Editing a helical minibinder against Microviridae VP5

The target was VP5 from Microviridae, or possibly one domain of it: MILNIYAIRDTKSGYMNPTFELNDAVAMRNFQYACQQTDSMLFACASDFELYQIGWYNTETGSIEDGIPHRFLCSGTDAVMAELNKKE

The starting binder, 89 residues long, was: SRARRRARRILALLYLLSKGIVARTDPEDPDERSLADIRRVLAAMSEFFGDEEARRELERTLGESPEEALRRLARIADEVYDRAARRLA

The site on VP5 centred on a hydrophobic patch of Phe43, Val80, Met81 and Leu84, bordered by the acidic Asp78, Glu83 and Glu88 and a stretch from Ala44 to Ser47. The binder met it with its first two helices. All structures and outcomes here were computed, and none was measured. Each mutant was compared with the template, the best design up to that point, and every edit was to the binder.

The first mutant combined Asp37→Ser and Phe48→Met, both in helix 2. Asp37 had grazed the target's Ser47 and Thr77, and Phe48 had rested against its Leu84. The result was a large predicted loss. Ser37 only brushed Thr77 and Met48 hardly reached Leu84. A flexible methionine may cover that leucine less well than a ring, though the serine could share the blame.

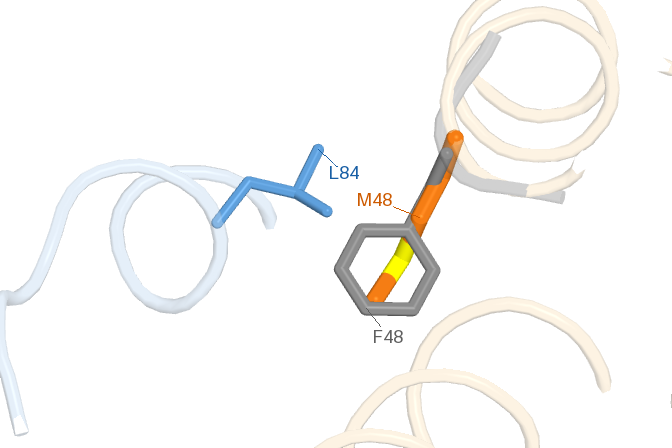
Phe48→Met beside Leu84, with the old side chain gray, the new one orange and the target blue. These views use one predicted model apiece and draw its polar contacts as dashes; the discussion ignores those that don't recur across predictions.

Arg9→Lys, Arg24→Lys and Arg40→Glu came next. Arg9 and Arg40 had formed salt bridges with the target's Glu83 and Asp78, while Arg24 had lain against its Cys45 and hydrogen-bonded to Ser47 and the Ala44 backbone. This mutant ranked far lower and could not be placed reliably on VP5. Glu40 would face a like charge at Asp78, a plausible cause, but the edits could not be separated.

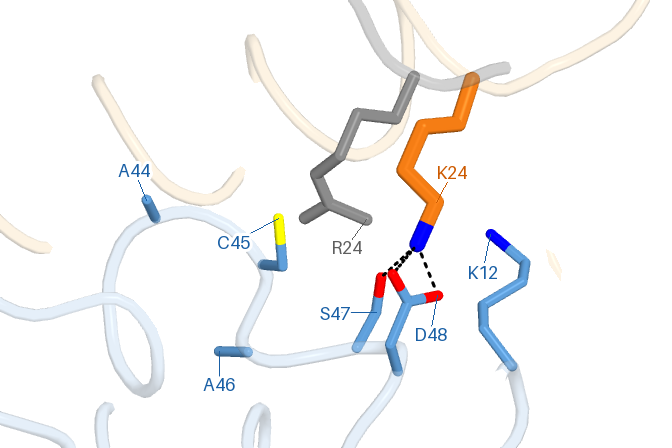
Arg24→Lys near the target's Lys12 and Ala44 through Asp48.

Arg24→Asn changed that same contact with the target's Ala44, Cys45 and Ser47, alongside Glu79→Ala in helix 4, off the interface. Predicted binding was essentially unchanged. Asn24 kept only the hydrogen bond to the Ala44 backbone, suggesting that arginine's length and charge were dispensable here.

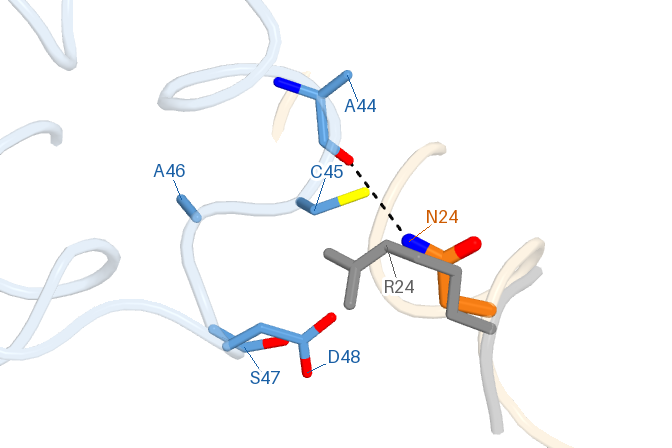
Arg24→Asn beside the target's Ala44 through Asp48.

Glu67→Arg and Arg71→Glu reversed two charges in helix 4, neither in steady contact with VP5. The mutant ranked about level, and the template was kept. The new side chains also stayed clear of the target, which probably explains the indifference, although the binder's Arg24 lost its backbone hydrogen bond.

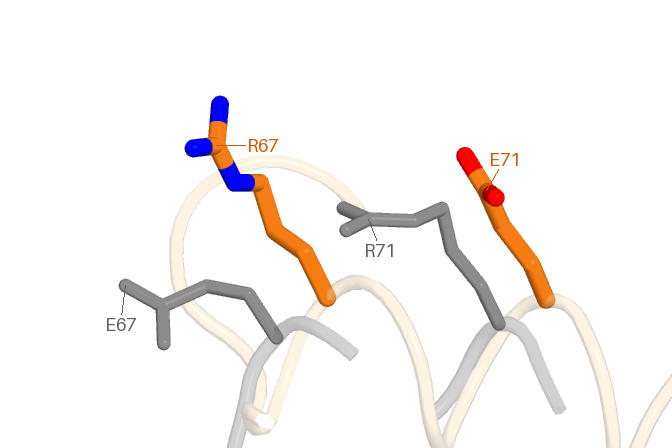
Glu67→Arg and Arg71→Glu, with no target residue near enough to draw.

Leu13→Ala was paired with Ala44→His. The binder's Leu13 had nestled among the target's Phe43, Val80 and Glu83, and its Ala44 had lightly touched Met81 and Leu84. By the model, this mutant was much less likely to bind. No dependable complex emerged. Alanine may have left a hollow over the hydrophobic patch, or histidine may have crowded its edge.

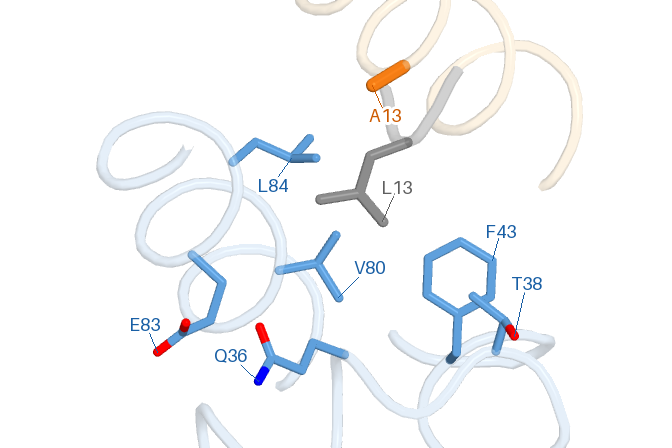
Leu13→Ala among the target's Gln36, Thr38, Phe43, Val80, Glu83 and Leu84.

Another mutant carried Arg6→Glu, Leu13→Met and Arg24→Met. Along with the contacts of Leu13 and Arg24, this involved Arg6's hydrogen bonds to the backbone of the target's Leu84 and Lys86. The edits were predicted to impair binding severely, and the binding mode became uncertain. Glutamate cannot donate those bonds and would sit near the target's Glu83 and Glu88, though either methionine might also have hurt.

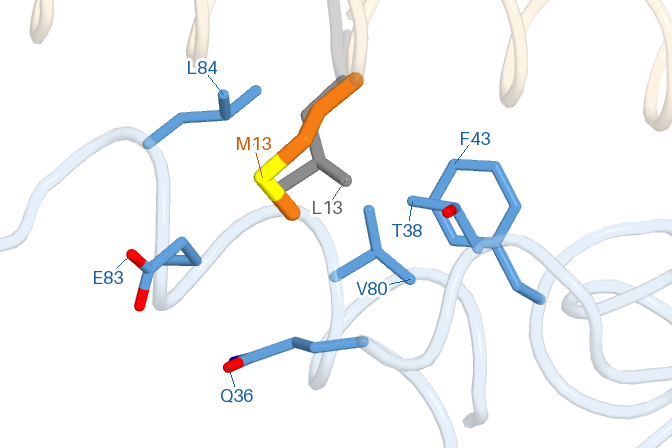
Leu13→Met with the target's Phe43, Val80, Glu83 and neighbouring residues.

Phe48→Met returned with Arg2→His. Arg2 had made a salt bridge to the target's Glu88, and Phe48 had covered its Leu84. This design ranked lower. His2 found no lasting partner, Met48 again scarcely met Leu84, and the binder's Leu14 came off the target's Met81. Both the missing charge pair and the looser packing could have contributed.

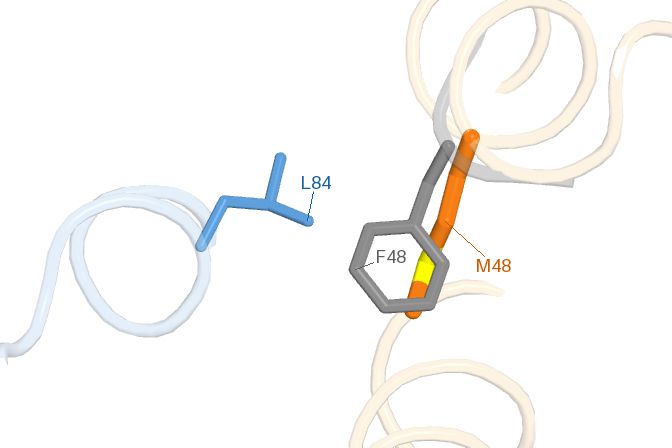
Phe48→Met next to the target's Leu84.

Arg2→Ile, Leu13→Tyr and Leu16→Phe altered the bridge to the target's Glu88 and two leucines that had both leaned on its Phe43. A large predicted loss followed, with no trustworthy placement of the binder. Two adjacent rings may have been awkward to accommodate, but the salt bridge was also removed.

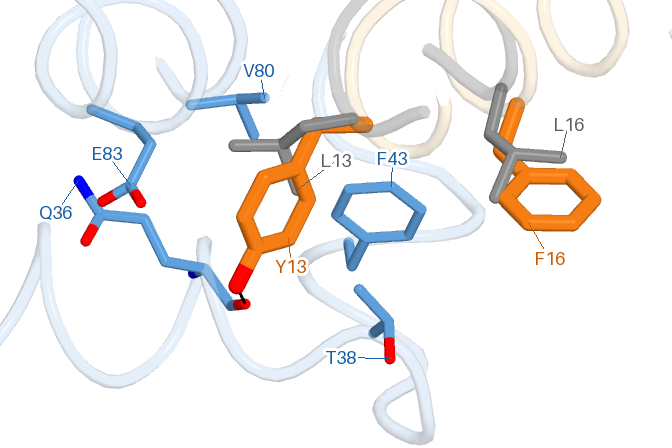
Leu13→Tyr and Leu16→Phe around the target's Thr38, Phe43, Val80 and Glu83.

Arg9→His, Leu17→Ile and Phe48→Tyr were tried together. Arg9 had paired with the target's Glu83, Leu17 had spanned Phe43 and Val80, and Phe48 had lain on Leu84. The model made this mutant less likely to bind. Tyr48 held on to Leu84, but Ile17 lost Val80, and His9 touched Glu83 without a salt bridge. The binder's Arg6 took over that bridge while giving up its bond to the Leu84 backbone, and Leu14 left Met81. Poorer coverage of the patch was one likely cost.

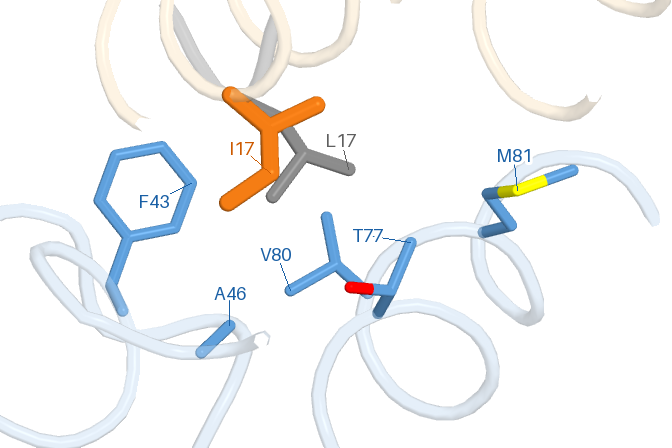
Leu17→Ile among the target's Phe43, Ala46, Thr77, Val80 and Met81.

Asp37→Glu, Ser46→Ala and Glu47→Asp all fell in helix 2, where of the three only Asp37 had reached VP5, faintly, at Ser47 and Thr77. The ranking hardly moved. The longer Glu37 settled against Thr77, apparently too little to matter, and the other two stayed out of contact.

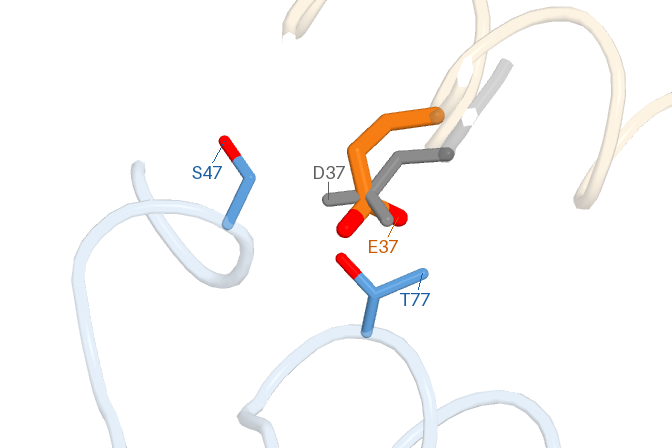
Asp37→Glu facing the target's Ser47 and Thr77.

Arg24→Asn, at the contact with the target's Ala44, Cys45 and Ser47, was then combined with Arg55→Ile in helix 3, away from VP5. This time there was a large predicted loss. Asn24 bonded instead to the target's Lys12 and Asp48, and the binder's Leu14 and Val41 both lost Met81. Since Asn24 had been tolerated earlier, Ile55 may have shifted the binder indirectly, though it made no steady contact itself.

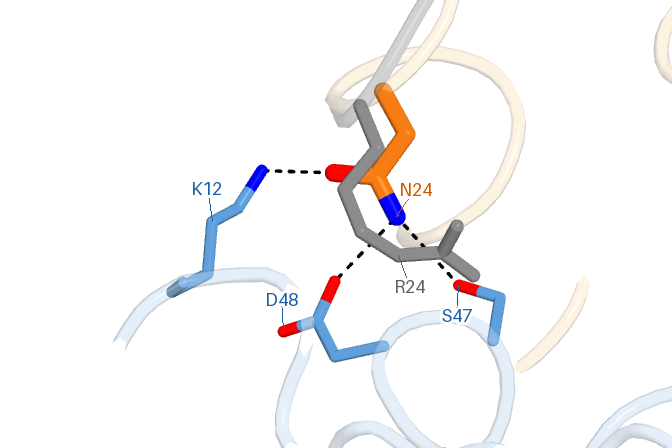
Arg24→Asn near the target's Lys12, Ser47 and Asp48, with the old binder superposed on the new pose.

The template, still the starting design, next received Ile10→Phe and Arg40→Leu. Ile10 had sat against the target's Leu84, and Arg40 had bridged to its Asp78. The mutant ranked much lower, and its position on VP5 was unresolved. Leucine cannot pair with an aspartate, and the ring may have been too bulky at position 10.

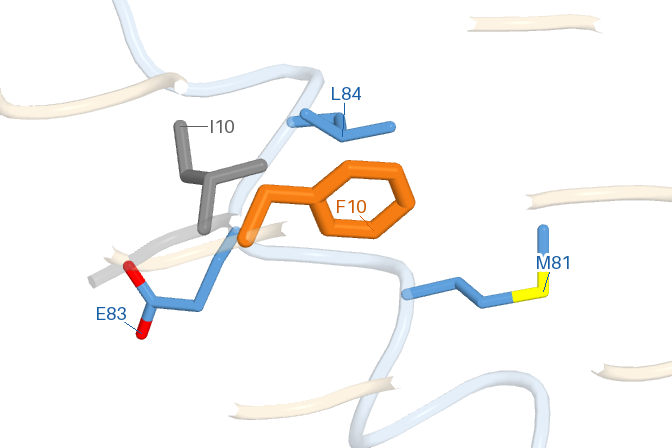
Ile10→Phe beside the target's Met81, Glu83 and Leu84.

Ala12→Glu in helix 1 and Ala43→Gly in helix 2 replaced residues with no steady hold on VP5. They gave a predicted gain and were carried forward as the new template. Neither new residue engaged the target, so the contacts offered no explanation.

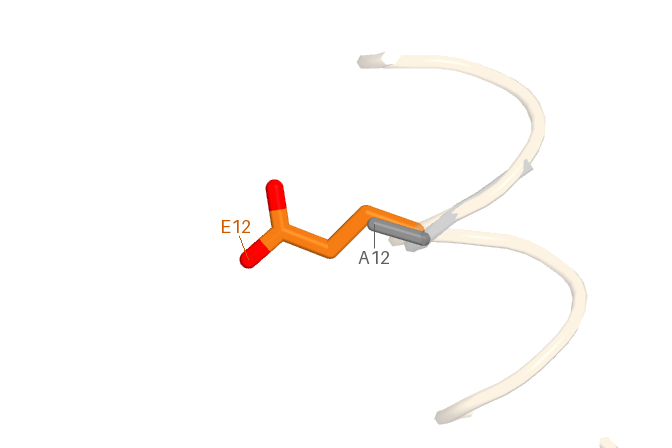
Ala12→Glu, with no target residue close enough to show.

On this template came Arg40→Tyr and Val41→Ala. Arg40 had paired with the target's Asp78, and Val41 had skimmed Thr77 and Met81. The pair was predicted to impair binding. Tyr40 lay against Thr77 and Met81 and hydrogen-bonded to Asp78, while Ala41 just brushed Met81. The added packing seemingly did not make up for the lost charge pair, the smaller residue at 41, or both.

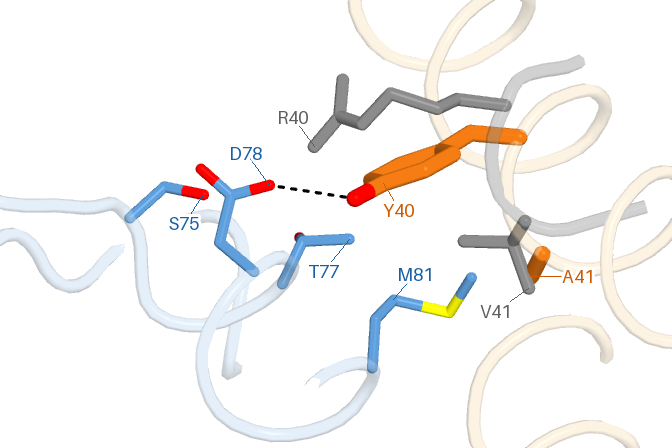
Arg40→Tyr and Val41→Ala opposite the target's Ser75, Thr77, Asp78 and Met81.

Leu13→Tyr, Leu16→Val and Arg24→Thr followed. In this template Leu13 touched the target's Phe43 and Glu83, Leu16 touched Phe43, and Arg24 met Cys45 and Ser47. The mutant was far less likely to bind, by the model. Val16 kept Phe43, Thr24 scarcely reached Cys45, and Tyr13 spread across Thr38, Phe43, Val80 and Glu83, bonding to the Val80 backbone. However, the binder's Arg6 lost both backbone hydrogen bonds and Arg9 its packing against Glu83. The tyrosine may have levered that end of helix 1 away.

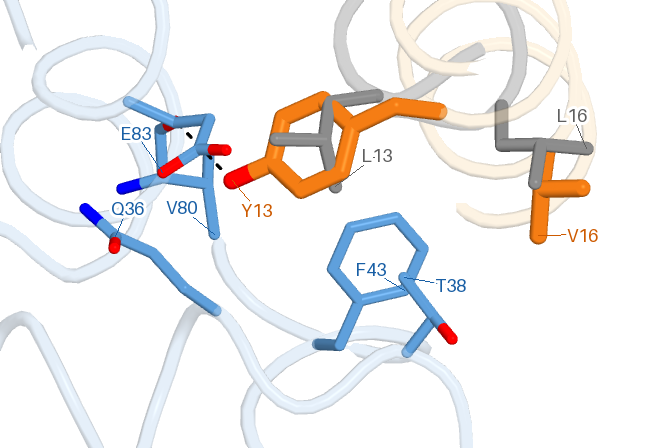
Leu13→Tyr and Leu16→Val near the target's Thr38, Phe43, Val80 and Glu83.

Gly20→Phe was combined with Arg24→Asn and Asp37→Glu. Gly20 had made no steady contact, Arg24 had met the target's Cys45 and Ser47, and Asp37 had grazed Ser47 and Thr77. These edits were predicted to improve binding, and all were kept. Phe20 covered the target's Phe43 and Ala44, Asn24 bonded to the Ala44 backbone, and Glu37 hydrogen-bonded to Ser47 and Thr77. The binder's Leu13 traded Phe43 for Gln36, and Arg6 gained a salt bridge to Glu88. The ring plausibly filled unused hydrophobic space while Glu37 took over Ser47, but no mutant tested Phe20 alone.

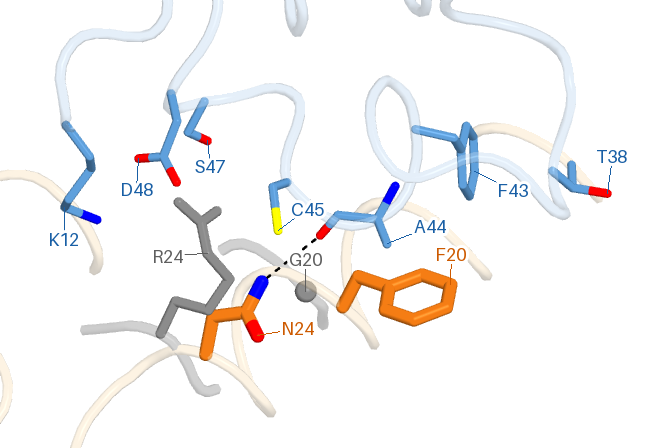
Arg24→Asn and Gly20→Phe beside the target's Phe43, Ala44, Cys45 and Ser47.

That design was the best overall, with a confidently modelled interface and a large predicted gain over the start. It carried Ala12→Glu, Gly20→Phe, Arg24→Asn, Asp37→Glu and Ala43→Gly: SRARRRARRILELLYLLSKFIVANTDPEDPDERSLAEIRRVLGAMSEFFGDEEARRELERTLGESPEEALRRLARIADEVYDRAARRLA

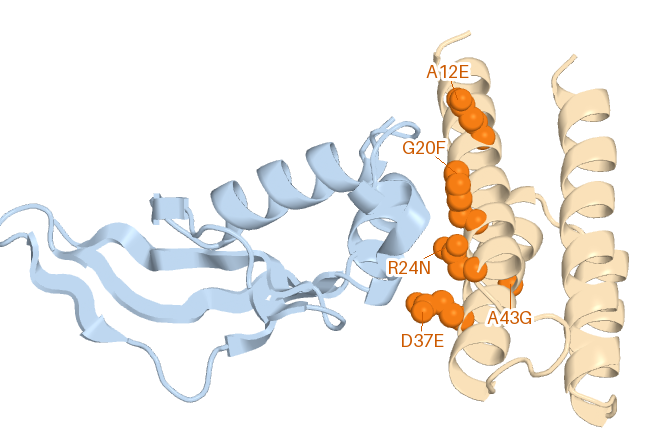
The whole final complex, with the target pale blue, the binder pale orange and side chains that differ from the start as orange spheres.

For VP5, the predictions favored an aliphatic face on binder helix 1, with Ile10 and leucines at 13, 14, 16 and 17, flanked by phenylalanines at 20 and 48 over the target's Phe43 and Leu84. They favored binder arginines at 2, 6 and 9 along the target's Glu83-to-Glu88 stretch, and at 40 opposite Asp78. At the polar rim, the best design used the binder's Asn24 for the target's Ala44 backbone and Glu37 for its Ser47 and Thr77. The changes to avoid, all seen only in combination, were replacing Leu13 or Arg40, putting methionine at 48, and placing acids opposite the target's acids. Extra contacts did not assure a predicted gain, and binder positions off the interface were not always neutral.